The target is a bacterial cytidine deaminase: MTRISDEEVKRLIAAATECREHAYAPYSRHTVGAAVLDGEGGIHAGCNIEFVTLQQTVHAERTAILKMVASGQRQLRAVAVVGPYSGIPCAECRQAIWEFACADPTVTVVSAPTDSEMELVELGEIYPRPYGPETKNIDPRDY

The starting nanobody, numbered sequentially rather than by an antibody scheme: QVQLQESGGGLVQAGGSLRLSCAASGNTYDLIFLGWYRQAPGKEREFVAAITRTGIIVYADSVKGRFTISRDNAKNTVYLQMNSLKPEDTAVYYCASIISGYWGQGTQVTVSS

Here is the predicted structure of the unmutated complex.
């Protein structure tokens, strides 16, 4: 069952692509954009931000999620990642996405690499048996 | 602060055309993805079309082929050319910053049969 429409996917990719132009990646030279769709249909965009102390680096998915949460939204329905490689999120970003998936493994992940075919997968396919707020009886929508 | 000011609304017969304009100002982030929503009486606000600063365009299925969005980055102005208008297109049209959630006061478009 498709969770989001083609139009929503296109808007997510467009937002991610445009925000990627603002990426700060002088150390790796790999720029990434991301956008998330919240539970009310809002879109929040982000890009990767590197620091000379590389462990402080914030991935594009994380910046988009932080903007969603700072706007007061607690439910993530989809995420799109635009960059030079597969946009399948790394393990840390899968955990961050799961935090706001509200225990729904069908959250859509859109991998939109710039030179190859777009891919849609469900979050539960790339992060099976997750550890999350539901493990501690927390629903992010209550906070 | 973000300012979005719409113009160009009005009354038109079915099959006719209108061109909406939106003058925008604000922070770079607020202006990178601009577009239009509309809200008909008794209905929820719905997406119509949007365009990024670099020219990436998205249309709702209901307006594809009839509406054309464009932007002039030097003026930070977005245009919506609406052709082949139908009574179903009657709504208040709002210019919006798609990723910032700001929108203007709206402009009325009324399509009579």
């Amino acid at each position: 069952m498709t969770r989001i429409s083609d139009e929503e996917v296109k808007r997510l990719i467009a937002a991610a692509t445009e925000c990627r132009e603002h990426a700060y990646a002088p150390y790796s030279r790999h720029t990434v954009g991301a956008a998330v769709l919240d539970g009310e249909g809002g879109i929040h965009a982000g890009c990767n931000i590197e620091f000379v102390t590389l462990q402080q680096t914030v991935h594009a998915e994380r910046t988009a999620i932080l903007k969603m949460v700072a706007s007061g939204q607690r439910q993530l329905r989809a995420v799109a990642v635009v960059g030079p490689y597969s946009g399948i999120p790394c393990a840390e970003c899968r955990q961050a996405i799961w935090e706001f998936a509200c225990a729904d493994p069908t959250v859509t992940v859109v991998s939109a690499p710039t030179d190859s075919e777009m891919e849609l997968v469900e979050l539960g396919e790339i992060y099976p048996r997750p550890y999350g707020p539901e493990t501690k009886n927390i629903d992010p929508r209550d906070y | 602060q973000v300012q979005l000011q719409e113009s160009g609304g009005g009354l038109v017969q079915a099959g006719g055309s209108l061109r909406l304009s939106c003058a925008a100002s604000g922070n770079t982030y607020d202006l990178i993805f601009l577009g239009w929503y509309r809200q008909a009486p008794g209905k929820e606000r719905e997406f119509v079309a949007a365009i990024t600063r670099t020219g990436i365009i998205v249309y709702a299925d209901s307006v594809k082929g009839r509406f054309t969005i464009s932007r002039d980055n030097a003026k930070n102005t977005v245009y919506l050319q609406m052709n082949s208008l139908k009574p179903e297109d009657t709504a208040v049209y709002y210019c919006a910053s798609i990723i910032s959630g700001y929108w203007g006061q709206g402009t009325q478009v009324t399509v009579s049969s």

Every structure and binding effect here is a computed prediction, not a measurement.

True or false: p.Thr28Ser + p.Ile98Glu would favor binding over the starting nanobody. True, the prediction improves. In the binder's CDR3, Ile98 only grazes the target's Ile43, whereas Glu98 forms a salt bridge with Arg11 on a target helix. That charge pairing is the likelier source of the gain, since in CDR1 Ser28 merely gives up a faint touch on the target's His22. Both swaps carry forward.

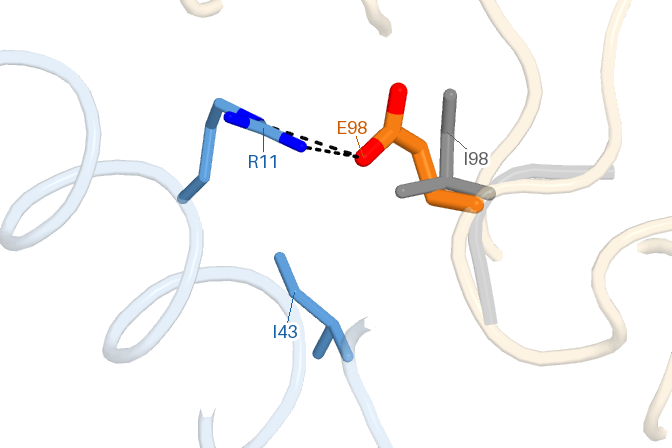
The p.Ile98Glu swap beside Arg11 and Ile43, with the old side chain gray, the new one orange and target residues blue. Throughout, dashed lines are the polar contacts of just the one model drawn; the text follows the consensus of the predictions, so the two can differ.

If p.Tyr29Ile + p.Thr52Leu were built, would it beat the best design so far? Probably not; it is predicted to fall far short. The binder's Tyr29, in CDR1, hydrogen-bonds to the target's Ala45 backbone and to Lys67, which it also rests against. In CDR2, Thr52 packs against the target's Ala14 and Glu18 and hydrogen-bonds to the latter. Neither new side chain can make such bonds, and the variant finds no convincing placement.

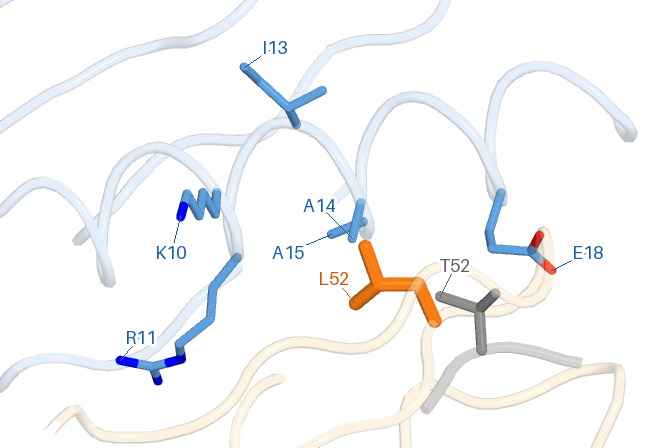
The p.Thr52Leu swap, overlaid on the earlier design's pose, near target Ala14 and Glu18.

Does p.Tyr29Lys + p.Phe33Tyr improve binding? No, predicted binding gets much worse, with no reliable pose to inspect. Phe33, in the binder's CDR1, lies against the target's Arg11, Ala14 and Ala15, a largely nonpolar surface where an added hydroxyl may fit awkwardly. The new Lys29 would also bring a positive charge toward the target's Lys67.

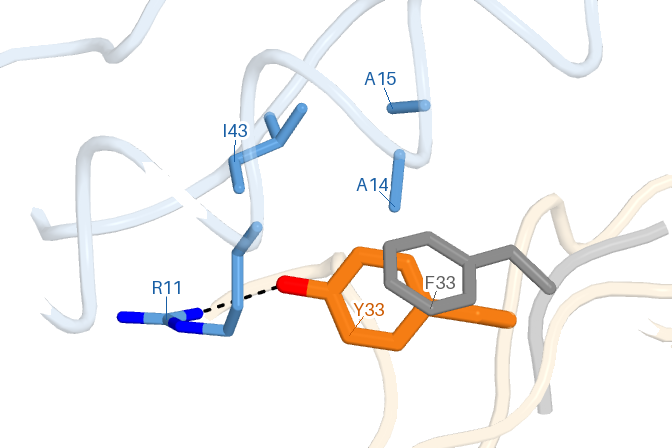
The p.Phe33Tyr swap with target Arg11, Ala14, Ala15 and Ile43.

Could p.Tyr29Leu + p.Phe33His boost affinity? No, it likely cuts affinity sharply, and its position on the target is uncertain. Leucine lacks the ring and hydroxyl that Tyr29 brings to the target's Ala45 and Lys67. Histidine is smaller and more polar than Phe33, plausibly a poorer cover for the helix's alanines. Either swap could be responsible.

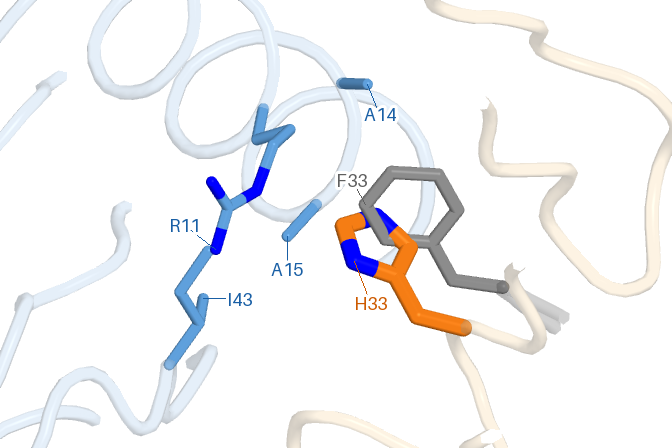
The p.Phe33His swap with target Arg11, Ala14, Ala15 and Ile43.

I need a binder that at least matches the best design so far. Does p.Tyr29Gln + p.Val58Asp clear that bar? No, it is predicted to miss widely, without a dependable binding mode. Glutamine can hydrogen-bond but has no aromatic face for the target's Lys67. Val58, in the binder's CDR2, packs against the target's Lys10 and Arg11. Aspartate might seem to suit those positive residues, but it sacrifices nonpolar contact with their long side chains.

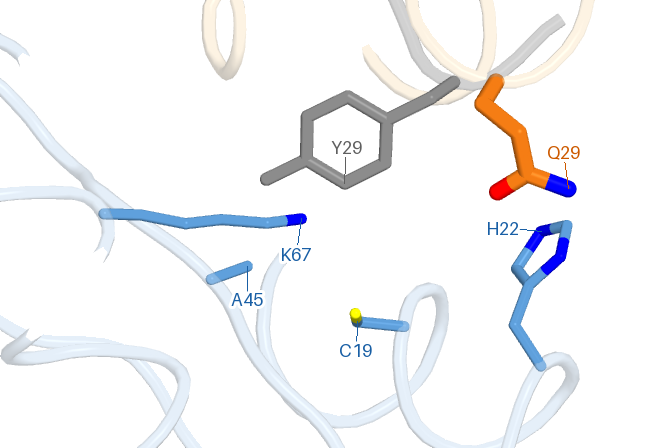
The p.Tyr29Gln swap, overlaid on the earlier design's pose, near target His22, Ala45 and Lys67.

True or false: p.Tyr29Ile + p.Phe33Tyr would favor binding over the best design so far. False; the prediction is far worse. The binder's Tyr33 keeps its packing on the target's Ala14 and Ala15 and hydrogen-bonds to the Arg11 backbone. Ile29, however, loses both Ala45 and Lys67 and only brushes His22. This points toward losing Tyr29 as the main cost, though it doesn't clear Tyr33.

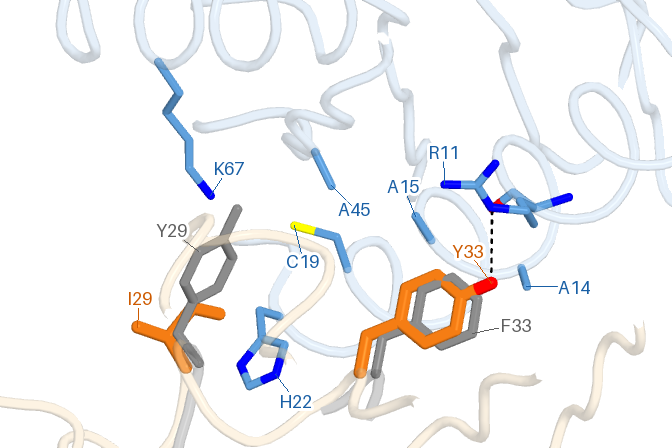
The p.Tyr29Ile + p.Phe33Tyr swaps with target Arg11, Ala14, Ala15, His22, Ala45 and Lys67.

Would p.Thr54Ser + p.Ile99Leu, once built, outdo the best design so far? Most likely, yes. In the binder's CDR2, Ser54 gives up threonine's packing on the target's Glu18 but keeps the hydrogen bond and adds another through the backbone. In CDR3, Ile99 only skims the target's Ala15, Ile43 and Ala45, while Leu99 settles against the last two, both in strand segments. Leucine's different branching may fit this nonpolar patch better. Either swap could help, and both stay.

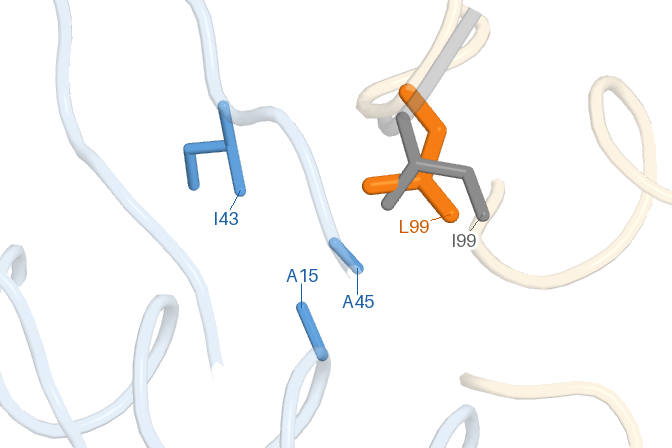
The p.Ile99Leu swap with target Ala15, Ile43 and Ala45.

Does p.Thr52Ala + p.Ile56Phe strengthen binding? No, it is predicted to weaken it greatly, and no trustworthy pose emerges. Alanine removes the hydroxyl that the binder's Thr52 offers the target's Glu18. Ile56, also in CDR2, sits against the target's Ala14 and Thr17, where a rigid phenyl ring may be too bulky.

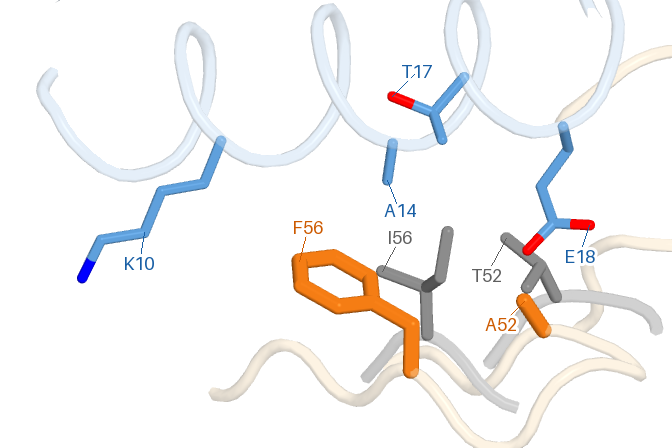
The p.Thr52Ala + p.Ile56Phe swaps with target Lys10, Ala14, Thr17 and Glu18.

Could p.Thr52Arg + p.Ser54Asp raise affinity? No, predicted affinity drops steeply, and the variant has no clear placement. The binder's Thr52 and Ser54 both hydrogen-bond to the target's Glu18. Asp54 would face that glutamate with a like charge. Arg52 could in principle pair with it, but may be too long for the spot threonine fills beside the target's Ala14.

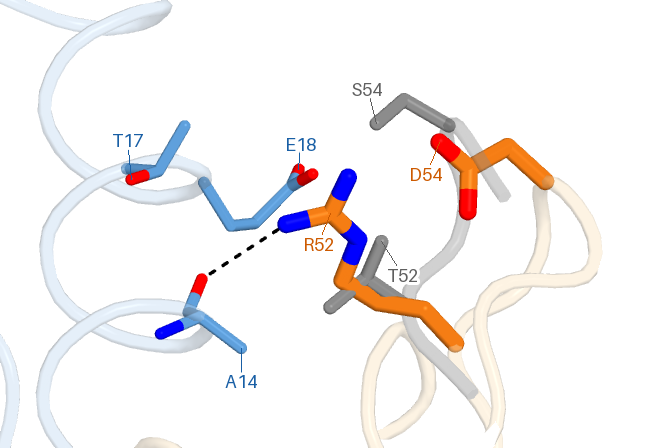
The p.Thr52Arg + p.Ser54Asp swaps with target Ala14, Thr17 and Glu18.

Is p.Tyr29Arg + p.Arg53Leu at least as good as the best design so far? No, it is predicted to fall short. The binder's Arg29 makes no lasting contact, forfeiting tyrosine's bond to the target's Ala45 backbone and its packing on Lys67. Position 53, in CDR2, only grazes the target's Glu18 as either arginine or leucine, so position 29 is the likelier cause.

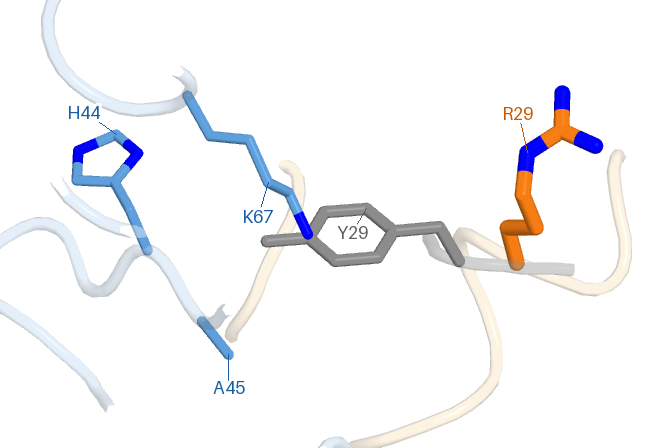
The p.Tyr29Arg swap with target His44, Ala45 and Lys67.

True or false: p.Phe33Leu + p.Ile56Tyr would favor binding over the best design so far. False; predicted binding declines. The binder's Leu33 hardly reaches the target's Arg11 and Ala15 and loses Ala14, while Tyr56 keeps Ala14 but loses Thr17. Elsewhere, the binder's Tyr29 and Val58 gain packing on Ala45 and Glu7 respectively, and its Thr52 stops packing on Glu18. The gains apparently cannot offset thinner coverage of the helix.

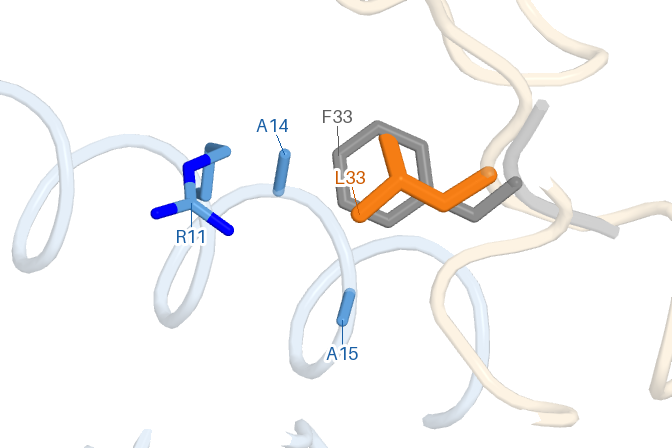
The p.Phe33Leu swap with target Arg11, Ala14 and Ala15.

Assuming p.Ile32Leu + p.Ser100Gly were made, would it beat the best design so far? Yes, according to the prediction. In the binder's CDR1, Ile32 packs against the target's Glu18, and Leu32 extends that contact to His22, a helical turn along. Position 100, in CDR3, has no persistent contact before or after. The wider packing is the visible explanation, although glycine could also help the loop's shape. Both swaps are kept.

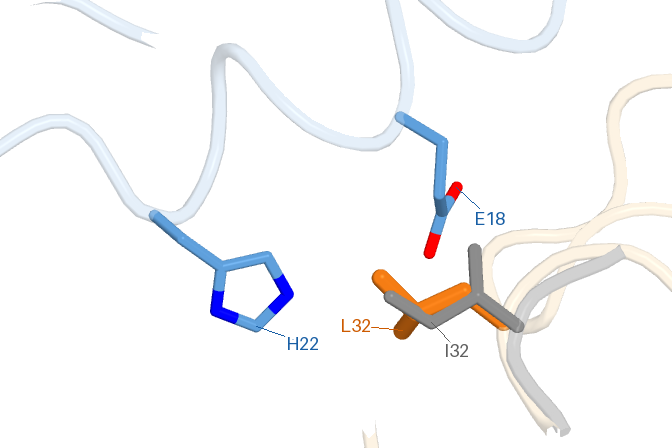
The p.Ile32Leu swap with target Glu18 and His22.

Does p.Ser54Asn + p.Glu98Leu improve binding? No, it makes predicted binding worse. The binder's Asn54 preserves serine's hydrogen bonding to the target's Glu18 and adds some packing. Leu98 still lies against the target's Arg11, but the salt bridge is gone. That loss is the more plausible cause, suggesting that position 98 benefits from charge more than from nonpolar contact.

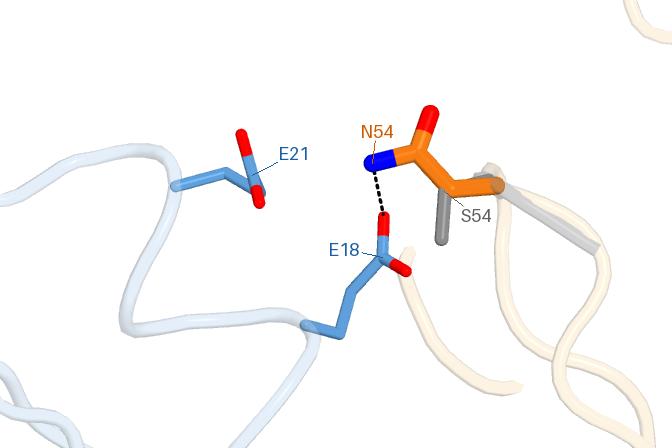
The p.Ser54Asn swap with target Glu18 and Glu21.

Could p.Tyr29Val + p.Phe33Leu boost affinity? No, a large drop is expected. The binder's Val29 loses the bond to the target's Ala45 backbone and makes only glancing contact with His22 and Lys67. Leu33 again just brushes the target's Arg11 and Ala15. With both rings replaced by smaller side chains, CDR1 seems to lose much of its grip.

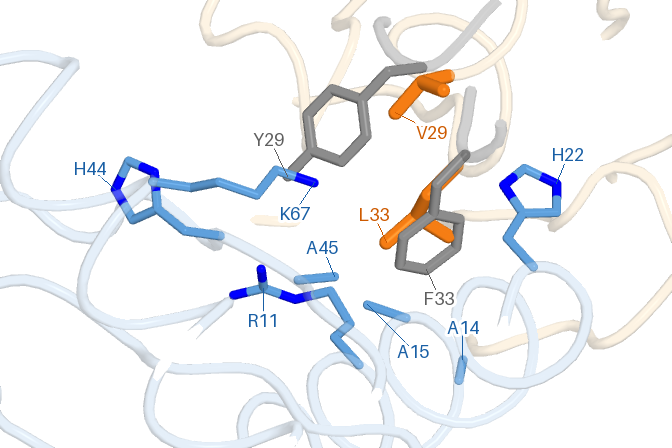
The p.Tyr29Val + p.Phe33Leu swaps with target Arg11, Ala14, Ala15, His22, Ala45 and Lys67.

I want to match or beat the best design so far. Does p.Tyr29Gly + p.Leu32Met manage it? No, it is predicted to bind less well. The binder's Met32 retains the target's Glu18 and His22 and also reaches Cys19. Gly29, with no side chain, gives up Ala45 and Lys67, which probably outweighs anything methionine adds.

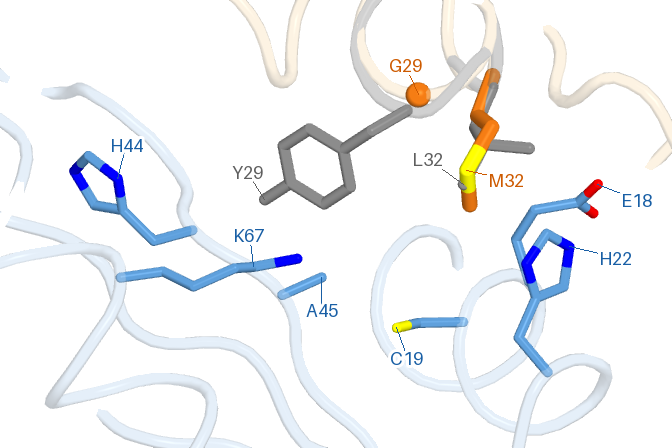
The p.Tyr29Gly + p.Leu32Met swaps with target Glu18, Cys19, His22, Ala45 and Lys67.

The best design overall carries p.Thr28Ser + p.Ile32Leu + p.Thr54Ser + p.Ile98Glu + p.Ile99Leu + p.Ser100Gly. It is predicted to bind far better than the start, with a confidently modelled interface.

Its sequence: QVQLQESGGGLVQAGGSLRLSCAASGNSYDLLFLGWYRQAPGKEREFVAAITRSGIIVYADSVKGRFTISRDNAKNTVYLQMNSLKPEDTAVYYCASELGGYWGQGTQVTVSS

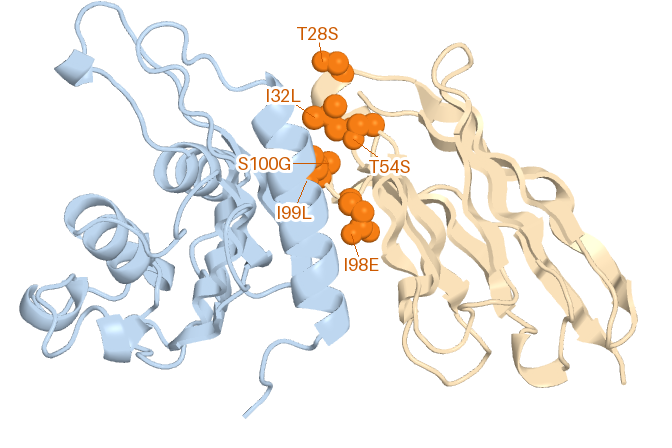
The whole final complex, with the target pale blue, the binder pale orange and side chains that differ from the start as orange spheres.

So what does this target want? The predictions favor covering its helix from Glu7 to His22 with closely fitting side chains. On the binder, that means an aromatic Phe33 over Arg11, Ala14 and Ala15, Leu32 against Glu18 and His22, and compact nonpolar Ile56 and Val58 along Ala14 and Thr17, and Lys10 and Arg11, respectively. Framework Phe47 adds packing on Glu7 and Arg11.

The helix's charges favor matched partners. The target's Arg11 takes a salt bridge from Glu98 and a hydrogen bond from framework Tyr37, while its Glu18 suits the small hydroxyl side chains of Thr52 and Ser54. Beside the helix, the predictions favor Leu99 on the target's Ile43 and Ala45, and Tyr29 linking the Ala45 backbone to Lys67.

They argue against replacing the binder's Tyr29, since every variant that does so fares worse. Also best avoided are replacing Phe33 or Thr52, enlarging Ile56, placing an acid at 54 or 58, and removing the charge at 98. Because the swaps all come in pairs, each single-position preference remains an inference.